# A minibinder for an archaeal plant-type L-asparaginase

Our target is a plant-type L-asparaginase from Archaea.

Target sequence: MKIICHGGAGHTPEVQDGVDKAAEKGWSVLKETDNALEAAISAVIIMEDDFRFNAGTGSCLREDGSVQNDSSVATSDGRMGAIANLRNFKNPVLIAKELLDEFPVMLAGKGAIEFALKRGYKQTKVKGSEKGWTGDTVGAVVQSSKGDIVVASSTGGVRGRPVGRVGDTPLWGSGFYCDEKIGIVATGVGEAITEQLLCYRVAQHSENLEEAMEWGVRLLPKDTGVGVIGINNNGQICGSSNTSMPFSIIER

Starting binder: MKIIIEKDDDGDLYIYVYRDDDDPDTVPLARIIINSDDEIIVPVPPFREEDRVVSRLLRLARRLR

Predicted complex (target, then binder):
């Protein structure tokens, strides 16, 4: 059993306790249930509920002052769900999870809101954060005792971006990737991550996850902040970044 | 590098990694906890200088477990 959580590229040491709490929560769920999906979702929710992180309650603001959330979940058994430009739900990762067994792999905007309402989720005002606390994105990768891998990510995007901007987080192979061998999520400058197809390229680069992640991070210039976390089915759990990125690992 | 290994009163093993010139009050490059349930816990704060230190310590901690 393994879990790794990150609190976002460009974040500070002051939020390390929040990332540790997310890993501890996901680990507790994983120990009790051996359910990698429930563990990953529970860990991401801890950071979505913490105003210091750029997801959920603490999301950065778009240029018009609104909060728009992107999120993604994927499993090693081939399911995925992504949400883009979601408004006024406390935990966007829960809405992404609801798509795992649906025909569409991604829903955006008004359609995503309507879907969430149909599933019984209620809208609530999400204030976001005007402060400079925010790093970029939160994420978790979890492996069960059976080797099941789940990835989950959630973000408010990048401060001051246009209404409707979608970064890497909900884009398959860009900000998240998961198959039977490996689970990876990314954080950083979303346009640069997408241009490189980062998570998929790291997944294909090498059986050595540490080497693959270091290679992948070096695809971006040092002034373009990026980080990745992942687990493979070869016993490796790793994080790598070219910028400050708090992360936390628990394994047994 | 300097490695300090401590055992607390609960039997938890703490592994700290420092630069050769660091004093004990300096924030370590890496910290690993191996608890009595054989769980390996690695908080990785963003001001760490080397991510590869974490991977080396995870391999060591698995051998000590």
């Amino acid at each position: 059993m393994k879990i790794i959580c990150h609190g976002g590229a460009g974040h500070t040491p002051e939020v390390q306790d929040g990332v540790d709490k997310a890993a501890e929560k996901g680990w507790s769920v994983l120990k009790e249930t051996d359910n990698a999906l429930e563990a990953a979702i529970s860990a991401v929710i801890i950071m979505e509920d913490d105003f210091r992180f750029n997801a959920g309650t603490g999301s950065c603001l778009r240029e018009d002052g609104s909060v728009q959330n992107d999120s993604s979940v994927a499993t090693s058994d081939g399911r995925m769900g992504a949400i883009a430009n979601l408004r006024n739900f406390k935990n966007p990762v829960l809405i992404a999870k609801e798509l795992l067994d649906e025909f569409p792999v991604m829903l955006a905007g008004k359609g995503a809101i309507e879907f969430a309402l149909k599933r019984g989720y209620k809208q609530t005002k999400v204030k976001g954060s005007e402060k400079g606390w925010t790093g970029d994105t939160v994420g978790a990768v979890v492996q069960s005792s059976k080797g099941d891998i789940v990835v989950a990510s959630s973000t408010g995007g990048v401060r001051g971006r246009p209404v409707g901007r979608v970064g890497d987080t909900p884009l398959w192979g860009s900000g998240f990737y998961c198959d039977e061998k490996i689970g990876i999520v990314a954080t950083g400058v979303g346009e640069a991550i997408t241009e490189q197809l980062l998570c998929y390229r790291v997944a294909q680069h090498s059986e050595n996850l540490e080497e693959a992640m270091e290679w992948g991070v070096r695809l971006l210039p040092k002034d373009t902040g990026v980080g990745v976390i992942g687990i493979n089915n070869n016993g490796q759990i790793c994080g790598s970044s070219n910028t400050s990125m708090p992360f936390s690992i628990i394994e047994r | 590098m300097k490695i300090i290994i401590e055992k607390d009163d609960d039997g938890d093993l703490y592994i700290y990694v420092y630069r050769d010139d660091d004093d004990p009050d300096t924030v370590p490059l890496a910290r690993i906890i191996i608890n009595s349930d054989d769980e390996i816990i690695v908080p990785v704060p963003p001001f760490r200088e080397e991510d590869r230190v974490v991977s080396r310590l995870l391999r060591l901690a698995r051998r000590l477990r």

Every structure and effect here comes from comparing computer predictions, and none has been measured.

## The binder's fourth strand and the loop beyond

We begin with I40V and P46H. Binder I40 makes a backbone hydrogen bond with target E251 and packs against it, while P46 nestles among target T12, P13, S244, M245 and P246. The pair is predicted to leave binding about unchanged, so the starting design remains the parent. V40 keeps the backbone bond, but H46 packs only on P13. New contacts from binder P43, P45 and F47 may offset the losses.

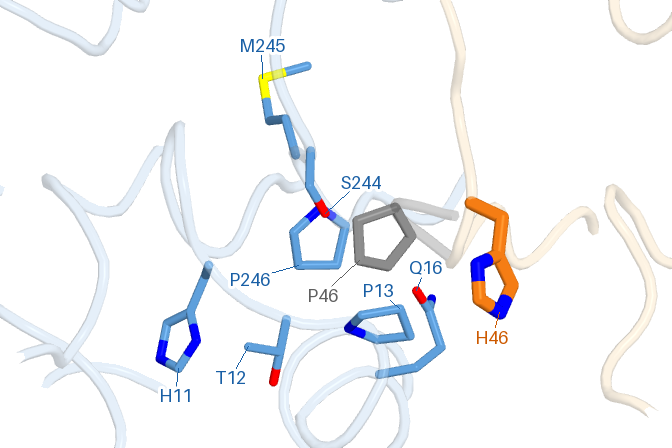
P46H beside target T12, P13 and S244 to P246, with the old side chain gray, the new one orange and target residues blue. Each close-up shows one of several predicted models, with close polar atoms joined by dashes; some don't hold up in repeat predictions, and the text doesn't count them.

Next come I40W and V44G. Like I40, binder V44 combines backbone pairing with packing, in its case on target F247. This variant's predicted binding is weaker than the parent's, and it has no reliable pose. Tryptophan may be too bulky, or glycine may loosen the strand; we cannot tell which.

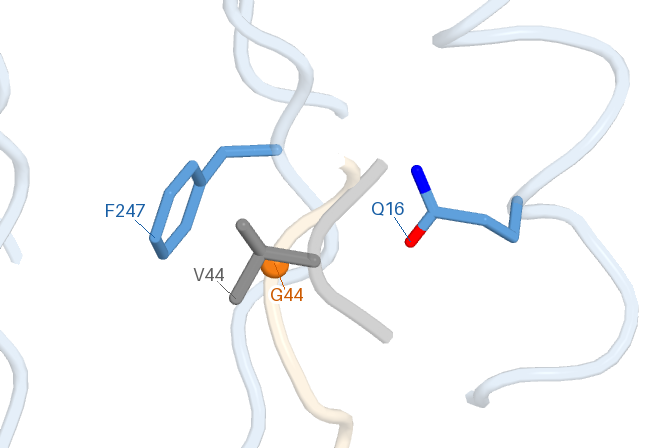
V44G near target Q16 and F247.

Now take V42A and P43I. Binder V42 pairs with and packs on target I249, whereas P43 only grazes target Q16, D20, F247 and S248. With these mutations, modelled binding weakens and placement becomes uncertain. Alanine may give up useful packing, or isoleucine may sit poorly beside polar neighbors.

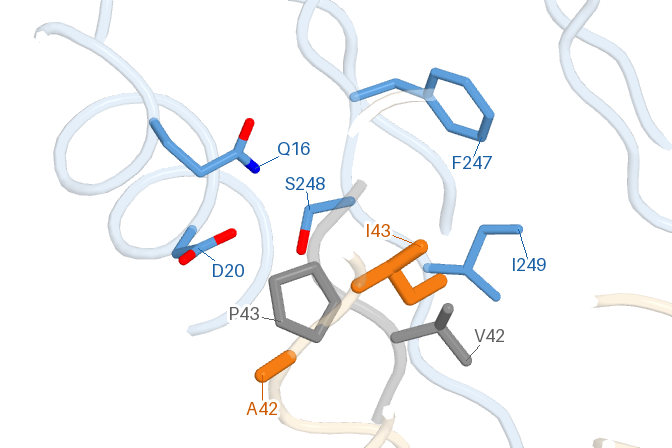
V42A and P43I, laid onto the parent's pose, near target Q16, D20 and F247 to I249.

## The helix and the paired strand

S55R replaces a serine in the binder's helix that hydrogen-bonds to target E210. Its computed effect on binding is detrimental, and no dependable pose emerges. Arginine beside glutamate sounds attractive, but this spot may have room for only a short side chain.

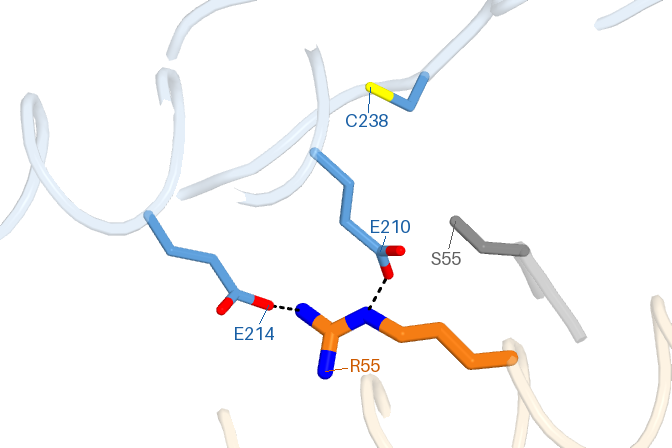
S55R near target E210, E214 and C238.

Back on the strand, we try I40K and I41Q, changing the isoleucines that rest on target E251 and I250, respectively. Adding these should make binding weaker, and the prediction does not settle on a pose. Two polar replacements probably cost hydrophobic packing, even with a glutamate near the lysine.

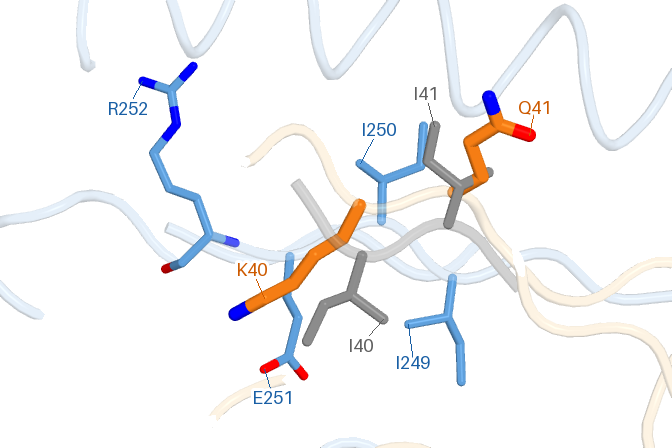
I40K and I41Q, laid onto the parent's pose, along target I249 to R252.

V42Q and D51T alter the valine on target I249 and a helix aspartate that skims target G239, S240, S241 and F247. In our computational screen, they weaken binding and leave the pose unresolved. Both variants that replace V42 fare worse, suggesting that valine suits I249, though each carries a second mutation.

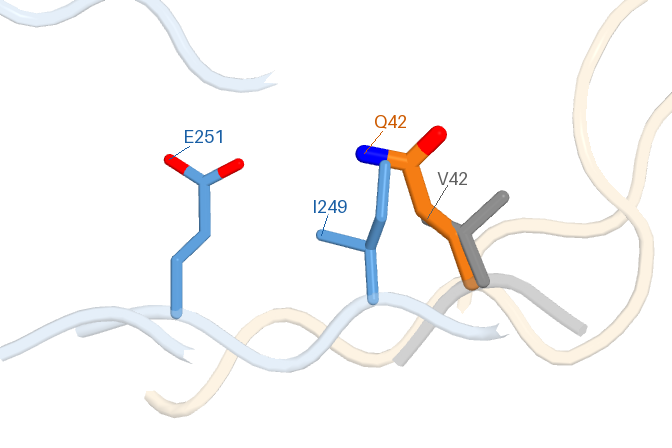
V42Q near target I249 and E251.

Consider P43S with E50Q. Binder P43 lies loosely by target Q16 and D20, and E50, in the helix, has no consistent target contact. This variant's predicted binding is far stronger, and it becomes the parent. S43 hydrogen-bonds to both Q16 and D20, while Q50 still has no stable partner. Binder V42 adds a backbone bond to target S248, and P46 and V54 gain packing on target H11 and F247. Serine's hydroxyl and freer backbone offer a plausible explanation, but removing the charge at 50 may also contribute.

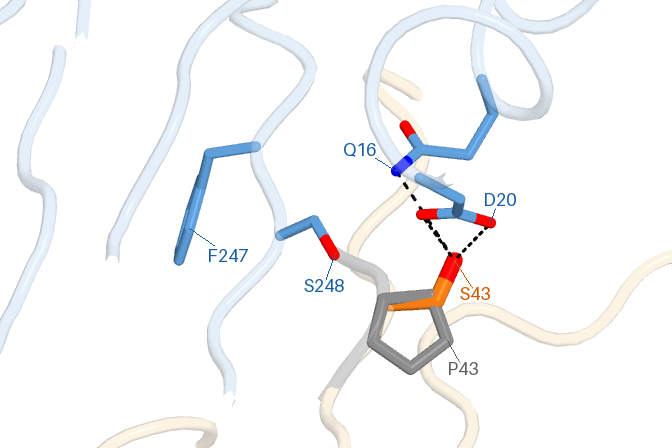
P43S among target Q16, D20, F247 and S248.

From this parent, we make Q50F and V54K in the helix, where only V54 touches the target, at F247. With them, predicted binding weakens sharply. F50 finds no lasting partner and K54 still packs on F247, but binder V42 and P46 lose their packing on target I249 and H11. A charge against the aromatic ring may unsettle the interface, though F50 could share the blame.

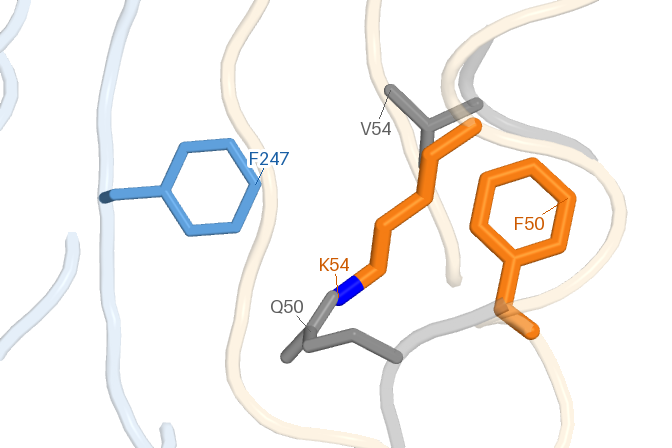
Q50F and V54K near target F247, with the parent laid onto the new pose.

## Polar contacts across the interface

S43G and R65E replace the serine bonded to target Q16 and D20 and the terminal arginine, which now forms a salt bridge with target E251. The computed effect is strongly detrimental, with no trustworthy pose. Either mutation could explain it: glycine has no hydroxyl, and glutamate would repel E251.

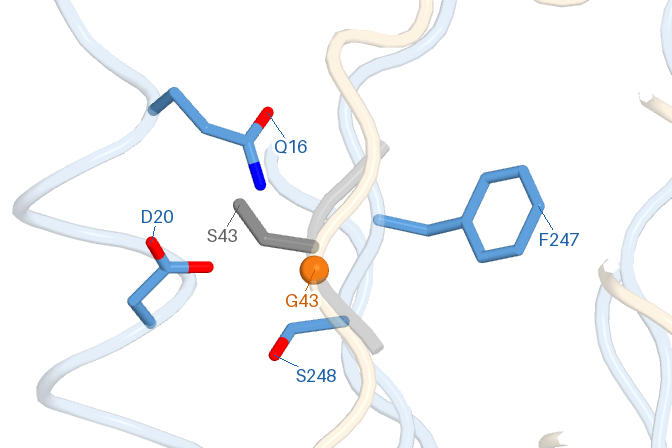
S43G, laid onto the parent's pose, near target Q16 and D20.

E39D shortens a binder glutamate that hydrogen-bonds to target W27, packs on W27 and R252, and forms salt bridges with target K31 and R252. This mutation should make binding weaker. D39 keeps the polar contacts but loses the packing on R252, so reach seems to matter as well as charge.

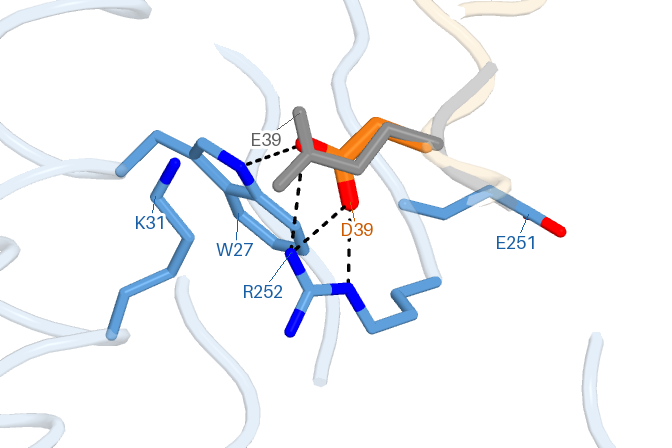
E39D beside target W27, K31 and R252.

R52K changes a helix arginine that packs on target E214 and forms a salt bridge with it. Our screen predicts weaker binding. K52 hardly reaches E214, probably because lysine lacks arginine's length and broad, charged tip.

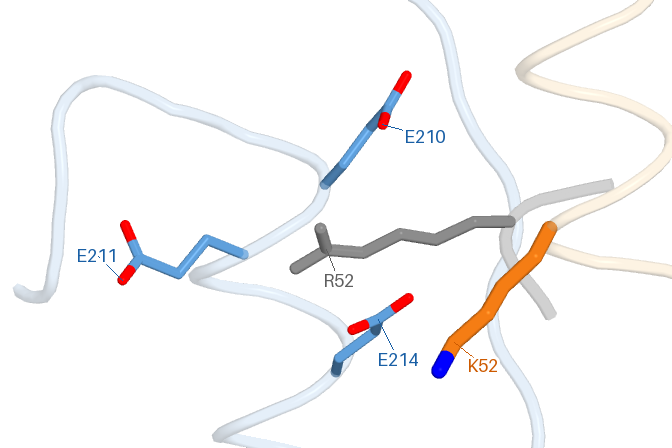
R52K near target E210, E211 and E214.

E39Y revisits the glutamate held by target W27, K31 and R252, together with R48V at a loop position without a regular target contact. This variant's modelled binding is far weaker than the parent's. Y39 instead hydrogen-bonds to and packs on target E251, and V48 remains unengaged. The salt bridges from 39 disappear, as does the one between binder R65 and target E251. Losing the acid is a likely cause, although R48V is not tested alone.

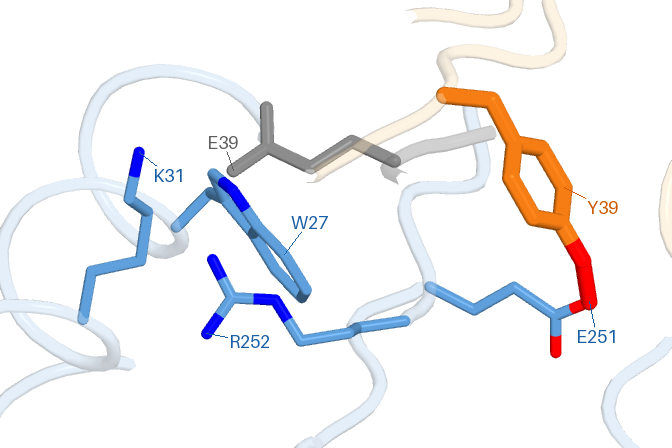
E39Y near target W27, K31, E251 and R252.

## Where the strand meets the loop

V44T puts a hydroxyl in place of one methyl on the valine that pairs with and packs on target F247. With it, predicted binding improves greatly, and this variant becomes the parent. T44 keeps both contacts, and binder P45 gains packing on target P13. Yet the bonds from binder S43 to target Q16 and from V42 to S248 are lost, as is P46's packing on H11. Threonine preserves valine's strand-friendly branching, but the contacts do not explain so large a gain.

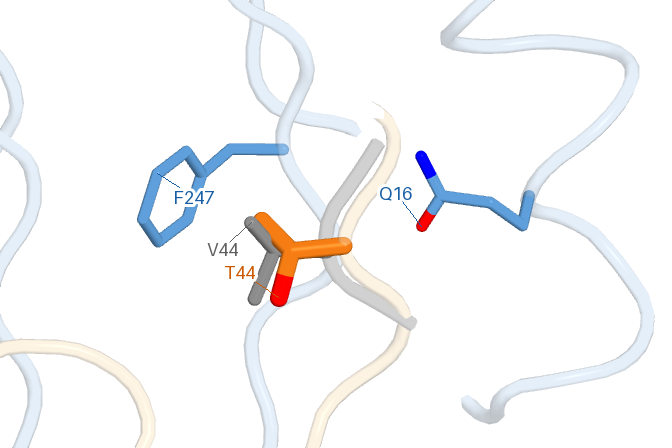
V44T beside target Q16 and F247.

P45F replaces the loop proline that now rests on target P13 and Q16. Its computed effect is severely detrimental. F45 keeps only Q16, while binder P46 loses target T12 and P13, and I40 loses its packing on target E251. Proline probably holds the loop in a shape that also positions its neighbor.

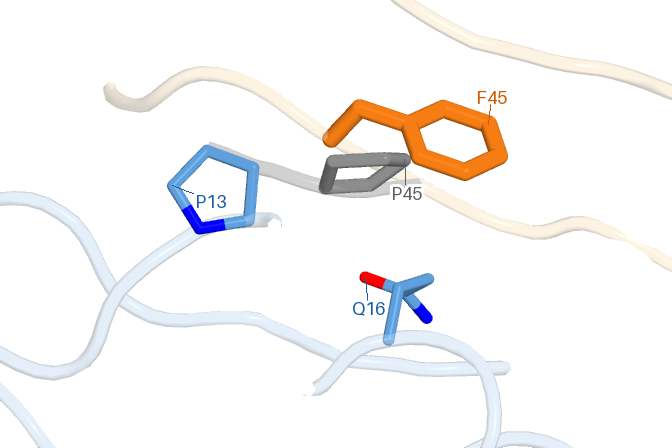
P45F beside target P13 and Q16.

S43T adds a methyl to the binder serine that hydrogen-bonds to target D20. This should make binding much weaker. T43 packs on D20 without the hydrogen bond, and binder D51 comes close to the like-charged target E214. The methyl may keep the hydroxyl from pointing at its partner.

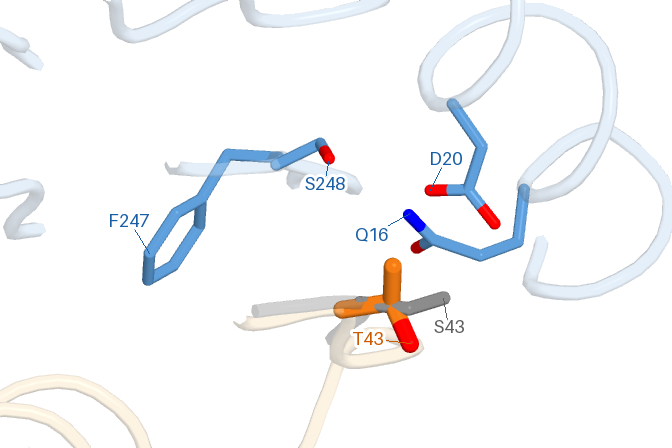
S43T among target Q16, D20, F247 and S248.

P45A puts a small side chain in place of the proline on target P13 and Q16. Our screen predicts a large loss of binding. A45 keeps only P13, and binder P46 again loses target T12. With large and small replacements both faring poorly, proline's rigid ring looks like the important feature.

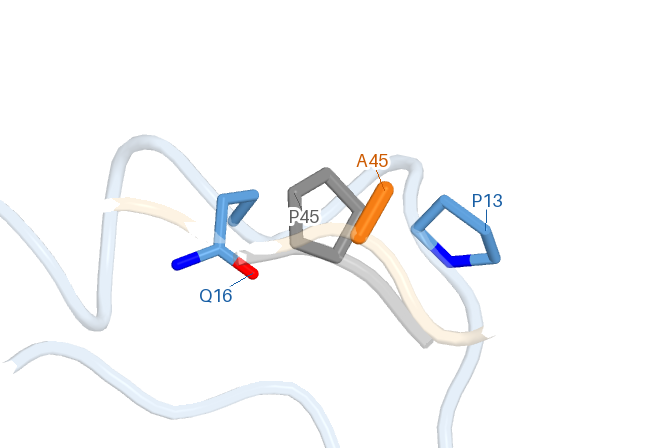
P45A beside target P13 and Q16.

## What the target wants

The best design carries P43S, E50Q and V44T. It is predicted to bind far better than the start, with a confidently modelled interface.

Final binder: MKIIIEKDDDGDLYIYVYRDDDDPDTVPLARIIINSDDEIIVSTPPFREQDRVVSRLLRLARRLR

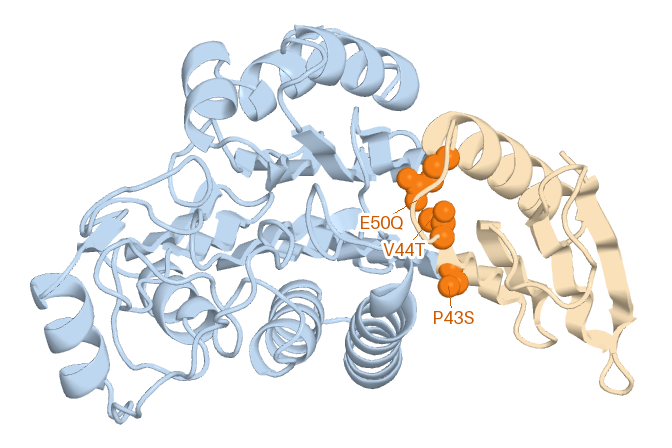
The final complex, with the target pale blue, the binder pale orange and the mutated side chains as orange spheres.

The predictions favor a binder strand whose residues 40, 42 and 44 pair with the backbone of target E251, I249 and F247. They favor branched hydrophobic side chains at 40 to 42, on evidence from paired mutations, and threonine at 44. Binder position 43 suits a serine bonded to target D20, and 39 a glutamate reaching target W27, K31 and R252. Proline at 45 appears to set the loop against target P13, while 46 seems more tolerant.

In the final model's helix, binder R52, R59, R62 and the terminal R65 meet target E214, E210 and E251, while Q50 and V54 pack on target F247. The predictions argue against shortening the charged side chains at 39 and 52, putting threonine at 43 or arginine at 55, and replacing P45. Less certainly, they also disfavor glycine in the strand and long polar side chains at 40 to 42 or 54.